# Design review: an antibody Fv against a Bacillota DUF3990 protein

The site on this DUF3990 domain-containing protein from Bacillota poses a problem of mixed chemistry. Its helices and loops place leucines, valines and aromatic rings among glutamates and lysines, so a binder has to cover nonpolar surface without burying charges that lack partners.

Target sequence, possibly one domain of the protein: MESKIILFHSDEESKCKKFVEEENSLIISENSKDDIWLGKGMYFWDNKGNANWWKVKQESRHKDKRYSIVIVNAVLNSLLDLTDFEVYMKMEELWQEVCKLCNLDSNVPVGKKLNFLYETLNFEEKYDLIKIYGKYNRTPNKGFFKFDYQSMKSEPTLNIKCIYSIRNEKCIVEKEIKEE

Starting Fv: VH: EVKLHQSGAELVNPGASVKISCKAPGYRFRGKKMEWVKQRPGHGLEWIGEINLKDGKTNYNEKFKDKATFTADTSSNTAYMQLSSLTSDDSAVYYCAKGAFRYWGQGTTVTVSS VL: DIELTQSPSSMYASLGERVTITCKASQDVLKQVNWFQQKPGKSPKTLIYHADQLNDGVPSRFSGSGSGQDYSLIISSLEFEDMGIYYCLQDLRGRSTFGGGTKLELK

A model of the two together, with the target as the first chain:
């Protein structure tokens, strides 16, 4: 059975239009901060609300630009799911082996680890997209979830967001611009 | 089955050059690299090097650095390998491969006459 | 360079027999090993990639295993069309090397 997900990307209107109209046109991030995230790839939110939140934030920063949201329907057959505890642990073991064998500094951002694995261990032939949880410290964690969790080891939060990076458009079966 | 398409057999004189082409079909490959491999009669397979079809970057096996030159035409998904200063040791079947060696061309036989 | 040593260099086997071909690398190759079959006058055909992944369209009687420096190709029940030469390849860090090959002949 083929699993699918609907993903949302916020970007400049012209870039979104080009992506939807052309094949092999992923909007590859060129942000230096990608090193601490998922490295090279096109970044997506797993829900509309987070994409709209990001869109509004970017519009406030760049008032001369218009932003749009792209919706994609993606298959998960080739997913590297780093939110899965067992997958995460296997990746940590692999990374430690890679560092020993290749004499690498293991203390690097995860995006650099992933870029290395894609280039050197042929991950580009195996994984079309990557899933992670991101922690967003500036997102208000109070309000509806507010409670005194004194001795509790865990609590509900809005500070954790699900992020996907698509590295190969092969996993995308449909793409369109969200109409408002 | 996905197949790469190579140019035909070549019979050439010592000291000459030859240029072999390898065309990837319209199938969407995940990776951008094209590999080149040599096989002499009575010898195994040897990796010559690779070229990235998107940006033209090359990586050569040191043994072939002065023998082979890779180029690419990204608009036609075609890679080229030029072999220079041919000798009898260059008589072999030459293969291209793609997708981390998952897909192969049919081979191009180069024969260097004495 | 990483050297690959295949064993045996040639062998005879009967139909239905389990066949094992080994490939030993001079250093750990992190499972970046492919296995190919080549018949006379034909290009190589990829059977196994990443040490143990069966390539599309390859019969399930083929399998691969191994880690570190030691890798194997296994044919669970030999068939007539399985005769030919088998090669391993390592593809770590963009510097590929091939094993010397194993010729498999029907007994």
């Amino acid at each position: 059975m083929e699993s699918k997900i609907i993903l949302f990307h916020s970007d400049e209107e012209s870039k979104c239009k080009k992506f939807v109209e052309e094949e092999n046109s992923l909007i590859i991030s060129e942000n230096s901060k990608d090193d601490i995230w998922l490295g090279k790839g096109m970044y997506f939110w797993d829900n509309k609300g987070n994409a709209n939140w990001w869109k509004v934030k970017q519009e406030s920063r760049h008032k001369d630009k218009r932003y749009s949201i792209v919706i994609v329907n993606a298959v998960l057959n080739s997913l590297l799911d780093l939110t899965d505890f067992e997958v995460y642990m296997k990746m940590e073991e692999l990374w430690q082996e890679v560092c020993k064998l290749c004499n690498l500094d293991s203390n690097v951002p995860v995006g650099k680890k992933l870029n290395f694995l894609y280039e050197t261990l042929n991950f580009e032939e195996k994984y079309d997209l990557i899933k992670i949880y991101g922690k967003y410290n500036r997102t208000p964690n109070k309000g509806f979830f507010k409670f005194d969790y004194q001795s509790m080891k865990s609590e509900p939060t809005l500070n954790i967001k699900c992020i996907y990076s698509i590295r190969n458009e092969k996993c995308i079966v449909e793409k369109e611009i969200k109409e408002e | 089955e996905v197949k790469l398409h190579q140019s035909g057999a070549e019979l050439v004189n010592p000291g000459a050059s030859v240029k072999i082409s390898c065309k990837a079909p319209g199938y969407r490959f995940r990776g951008k690299k094209m590999e080149w491999v040599k096989q002499r009669p009575g010898h195994g397979l040897e990796w010559i090097g690779e070229i990235n079809l998107k940006d033209g970057k090359t990586n050569y096996n040191e043994k072939f650095k002065d023998k082979a030159t890779f180029t690419a035409d990204t608009s036609s998904n075609t890679a080229y390998m030029q072999l220079s200063s041919l000798t009898s040791d260059d008589s072999a079947v030459y293969y291209c491969a793609k997708g981390a060696f998952r897909y192969w061309g049919q081979g191009t036989t180069v024969t260097v006459s004495s | 360079d990483i050297e690959l040593t295949q064993s045996p260099s040639s062998m005879y086997a009967s139909l239905g027999e389990r066949v094992t071909i080994t490939c030993k690398a001079s250093q750990d190759v992190l499972k970046q090993v492919n296995w190919f079959q080549q018949k006379p006058g034909k290009s190589p055909k990829t059977l196994i990639y990443h040490a143990d992944q069966l390539n599309d369209g390859v019969p399930s009687r083929f399998s691969g295993s191994g880690s570190g420096q030691d890798y194997s190709l296994i044919i669970s029940s030999l068939e007539f069309e399985d005769m030919g030469i088998y090669y391993c390849l390592q593809d770590l860090r963009g510097r590929s090397t091939f094993g010397g090959g194993t010729k498999l002949e029907l007994k």

All structures and outcomes here are computed, so they are plausible predictions that no measurement has checked. Numbering runs sequentially along each chain and follows no antibody convention. Binder residues are marked heavy or light, and all others belong to the target. Each variant is made from, and compared with, the incumbent: the best design so far.

At the start, heavy R30 forms a salt bridge with target D128, light L30 sits against a nonpolar patch, and light Q32 and light D91 hydrogen-bond to target N122.

## Heavy G99A

Heavy G99, in CDR-H3, only grazes target E125, and alanine adds a methyl group there. The G99A form is predicted to grip the target far less tightly. The model cannot place it with confidence, and the glycine's faint contact does not explain so large a loss. The starting design remains the incumbent.

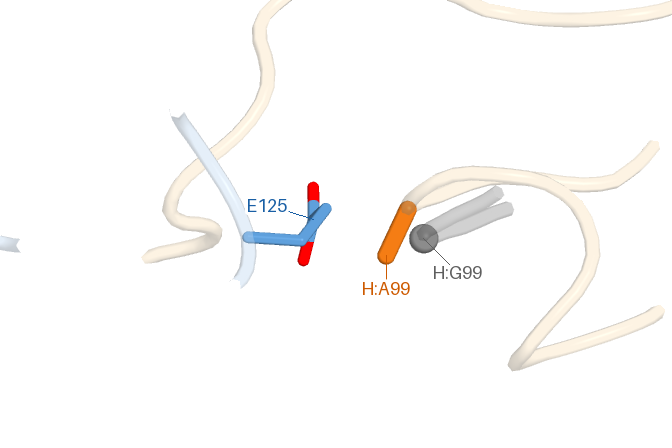
Heavy G99A beside target E125, with the old side chain in gray, the new one in orange and the target's residues in blue. These views use one predicted model apiece and draw its polar contacts as dashes; the text counts only contacts that most of the models share.

## Heavy F29I

Isoleucine replaces heavy F29, a CDR-H1 residue with no consistent target contact. For F29I, the model expects binding to fall. No reliable pose emerges. The phenyl ring may support the loop that presents heavy Y27 and R30, though the contacts cannot establish this. The phenylalanine stays.

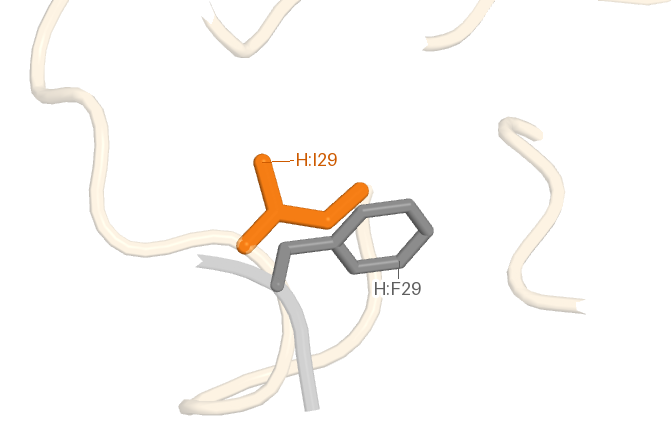
Heavy F29I, with no target residue near enough to be drawn.

## Light D52W

This mutation puts tryptophan at light D52 in CDR-L2, where the aspartate makes no lasting contact with the target. The variant is a large predicted improvement on the incumbent and takes its place.

Light W52 lies against target K90, and the binder shifts. Heavy R28 gains a salt bridge with target E2, and heavy R30 meets S78. Heavy Y27 loses its hydrogen bond to K170, while heavy R30 gives up its contact with E124 and its backbone hydrogen bond to N168. An indole suits both the hydrocarbon stem and the positive charge of lysine, which probably helps, although some of the benefit may come from the new pose.

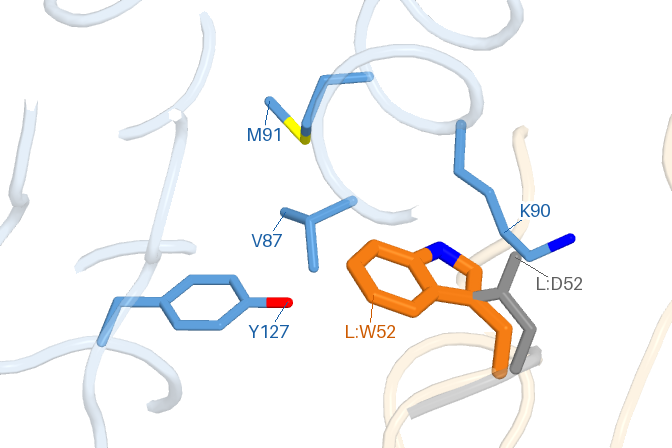
Light D52W with target V87, K90, M91 and Y127, the old binder superimposed on the new pose.

## Heavy Y103F

Heavy Y103 in CDR-H3 has no stable contact with the target, and phenylalanine removes its hydroxyl. When Y103F is introduced, the modelled complex is about as tight as before. The new ring also stays unengaged. Heavy R102 gains hydrogen bonds to the backbone of target E125 and K126, while heavy R28 loses its salt bridge with E2, so the changes may cancel. The tyrosine is retained.

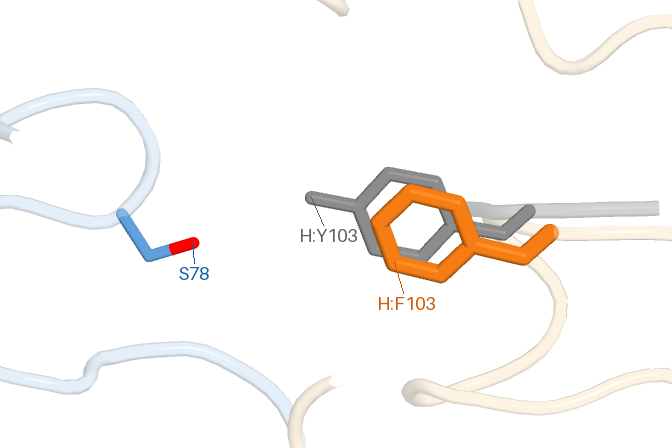
Heavy Y103F near target S78.

## Light L30T

Threonine replaces light L30, which reaches from CDR-L1 to nestle among target E97, V98, L101 and L121. The L30T form is expected to hold the target much more loosely. It has no dependable pose to inspect, but a shorter, polar side chain probably covers this largely hydrophobic patch poorly. The leucine stays.

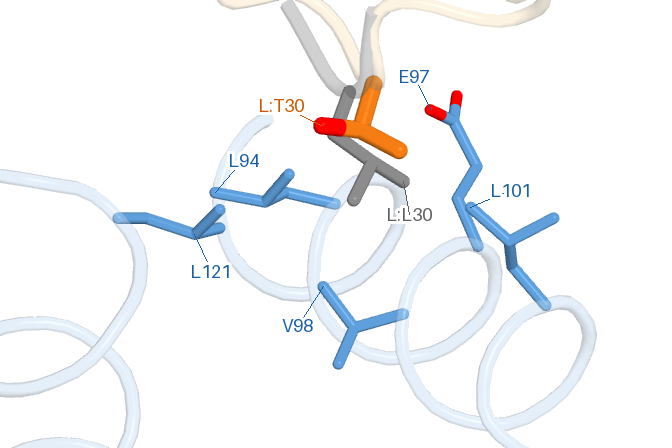
Light L30T superimposed on the earlier design's pose, with target L94, E97, V98, L101 and L121.

## Light Y49W

Light Y49, a framework residue beside CDR-L2, brushes target N77, K126 and Y127, and here becomes tryptophan. For Y49W, the model expects binding to rise. Light W49 settles against K126 and Y127, while light D56 loses its packing against N77. The larger ring system likely turns marginal contact into useful coverage of the lysine and tyrosine. This variant, light D52W + light Y49W, becomes the incumbent.

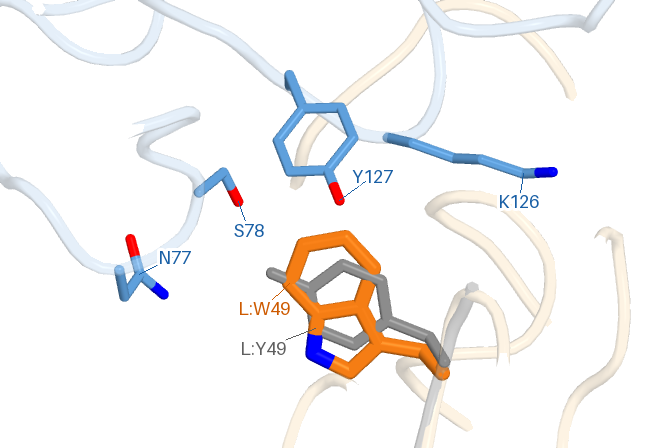
Light Y49W with target N77, S78, K126 and Y127.

## Light W52D

Light W52, which rests on target K90, reverts to aspartate. The computed result is a regression from the incumbent. The aspartate finds no steady partner, and the pose shifts: heavy R30 leaves target S78 and regains its backbone hydrogen bond to N168, heavy R28 loses its salt bridge with E2, and heavy K32 loses a backbone hydrogen bond to E125. This partial return to the starting contacts suggests that light W52 helps set the pose even with light W49 present. Both tryptophans are kept.

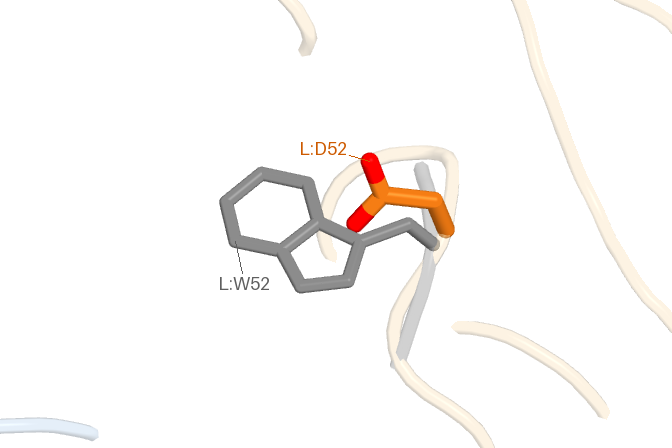
Light W52D, with the old binder superimposed on the new pose and no target residue near enough to be drawn.

## Light D91Y

Tyrosine replaces light D91 in CDR-L3, which in the incumbent forms a salt bridge with target K126. When D91Y is introduced, the predicted complex is far weaker. The tyrosine lies against N122 and the binder moves, again breaking the salt bridge from heavy R28 to E2 and the backbone hydrogen bond between heavy K32 and E125. The bulky ring may be incompatible with the incumbent's pose, although this variant alone cannot separate added size from lost charge. The aspartate stays.

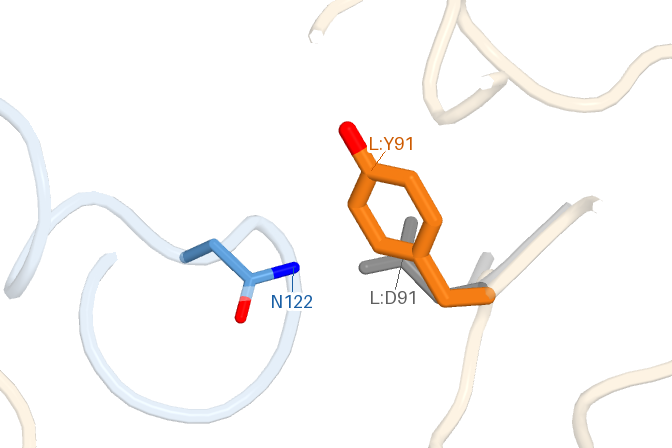
Light D91Y beside target N122, the old binder superimposed on the new pose.

## Heavy G99R

Heavy G99, still in only glancing contact with target E125, becomes arginine. The G99R form is predicted to grip the target more tightly. Heavy R99 hydrogen-bonds to the backbone of E125 and forms a salt bridge with D128. Heavy R30 exchanges its contacts with S78 and D128 for one with K170, and heavy Y27 gains contact with V75.

Arginine's reach and charge probably suit this acidic stretch. Alanine offers neither, though it was tried in the starting design, so the comparison is imperfect. Heavy G99R joins the two tryptophans in the new incumbent.

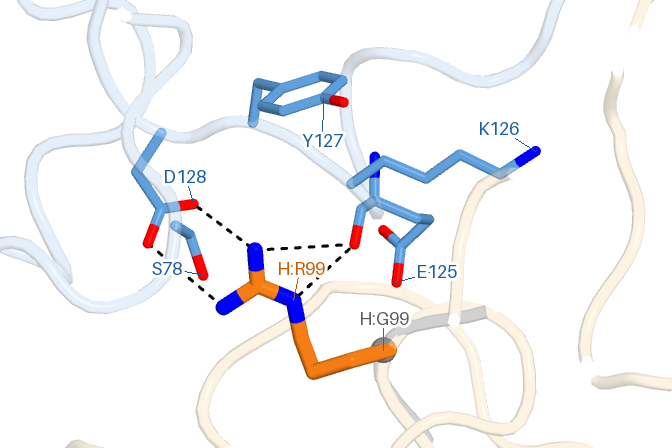
Heavy G99R with target S78, E125, K126, Y127 and D128.

## Light W52Q

Glutamine replaces light W52, the residue lying against target K90. For W52Q, the model expects binding to fall sharply, and it finds no trustworthy pose. Since neutral glutamine and acidic aspartate both fall short here, the advantage of tryptophan likely comes from its broad aromatic surface, beyond any removal of negative charge. The incumbent stands.

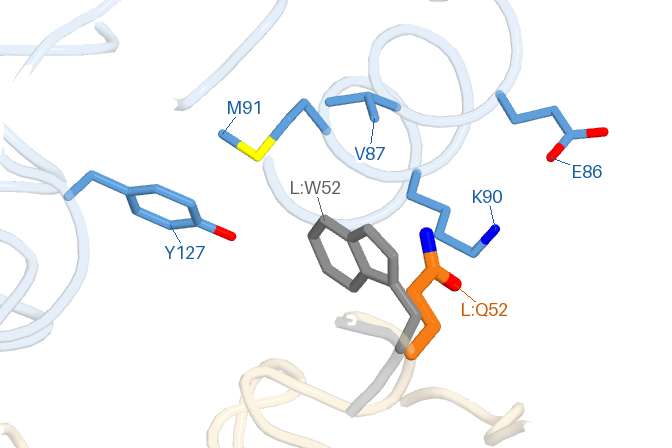
Light W52Q superimposed on the earlier design's pose, with target E86, V87, K90, M91 and Y127.

## Light K31F

Light K31 in CDR-L1 contacts target E93 and L94 and forms a salt bridge with E93. With phenylalanine in its place, predicted binding is essentially unchanged from the incumbent. The ring keeps both contacts without the salt bridge. Elsewhere, heavy R30 gains a hydrogen bond to N77 and a salt bridge with D128, while heavy Y27 parts from V75 and light Q32 from L121. Either the pairing with E93 matters little or the gains offset its loss. The lysine is retained.

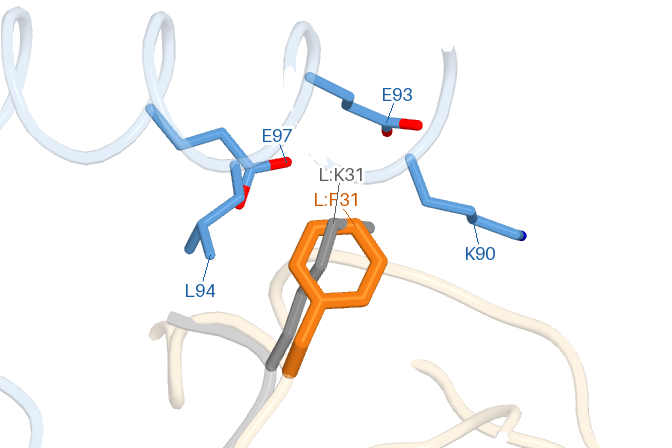
Light K31F with target K90, E93, L94 and E97.

## Heavy K32W

Tryptophan replaces heavy K32 in CDR-H1, which has a salt bridge with target E124 and a backbone hydrogen bond to E125. When K32W is introduced, the modelled complex is neither appreciably tighter nor weaker. The backbone bond survives, and the indole meets N168 and K170. The new packing plausibly compensates for the lost salt bridge. The mutation is not carried forward.

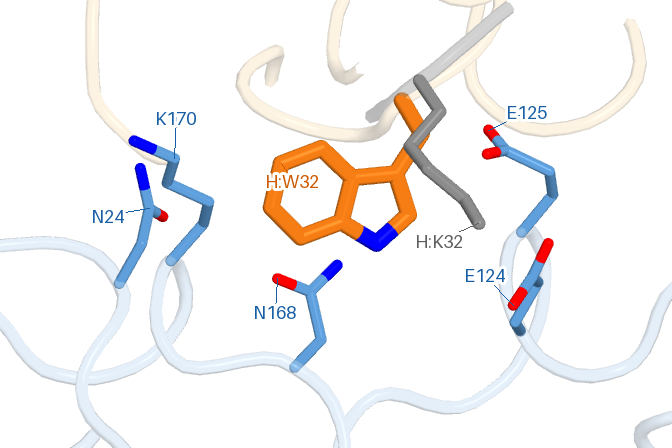
Heavy K32W with target N24, E124, E125, N168 and K170.

## Light Q53M

Light Q53 in CDR-L2, which hydrogen-bonds to target Y127, becomes methionine. The Q53M form is expected to grip the target about as tightly as the incumbent. Methionine loses the hydrogen bond and only skims L79 and Y127. That bond probably contributes little, perhaps because water can replace it. The glutamine stays.

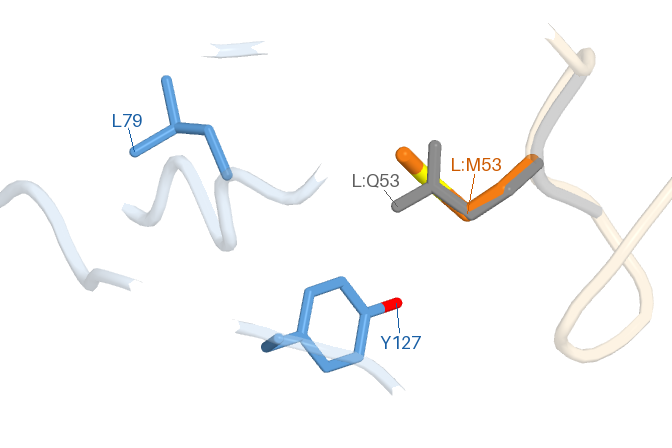
Light Q53M with target L79 and Y127.

## Light D91G

Glycine removes the side chain of light D91, the salt-bridge partner of target K126. For D91G, the model expects binding to hold. The glycine makes no persistent contact. Light H50 gains contact with K126 as heavy A100 loses it, and heavy Y27 and R28 lose some contact with E2. The salt bridge therefore appears dispensable, which points to bulk as the likelier problem with tyrosine here. The incumbent is unchanged.

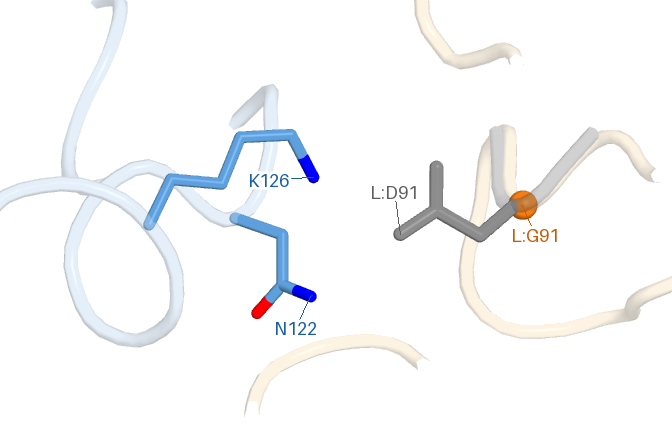
Light D91G with target N122 and K126.

## Light D52W + light Y49W + heavy G99R

This combination is the best design overall. It is predicted to bind far better than the starting Fv, and its interface is modelled with confidence.

Final Fv: VH: EVKLHQSGAELVNPGASVKISCKAPGYRFRGKKMEWVKQRPGHGLEWIGEINLKDGKTNYNEKFKDKATFTADTSSNTAYMQLSSLTSDDSAVYYCAKRAFRYWGQGTTVTVSS VL: DIELTQSPSSMYASLGERVTITCKASQDVLKQVNWFQQKPGKSPKTLIWHAWQLNDGVPSRFSGSGSGQDYSLIISSLEFEDMGIYYCLQDLRGRSTFGGGTKLELK

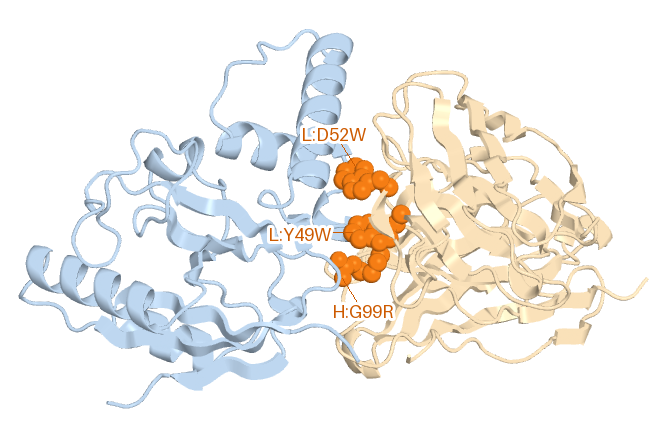
The whole final complex, with the target in pale blue, the binder in pale orange, and light W49, light W52 and heavy R99 as orange spheres.

## What this target wants from a binder

The predictions favor broad aromatic side chains against the target's lysines: light W52 on K90, and light W49 on K126 and neighbouring Y127. They also favor a long, positive side chain at heavy position 99, where arginine reaches target D128 and the E125 backbone, and a hydrophobic leucine at light position 30 to cover target V98, L101 and L121.

Several polar contacts look negotiable. Light K31, light Q53, light D91 and heavy K32 can each give up a salt bridge or hydrogen bond with little predicted effect, although these mutations have only been tried singly.

The predictions argue against aspartate or glutamine at light 52, a small polar residue such as threonine at light 30, and a bulky ring such as tyrosine at light 91. In the starting design they also disfavor heavy G99A and heavy F29I, the latter a reminder that a residue can matter without steadily touching the target.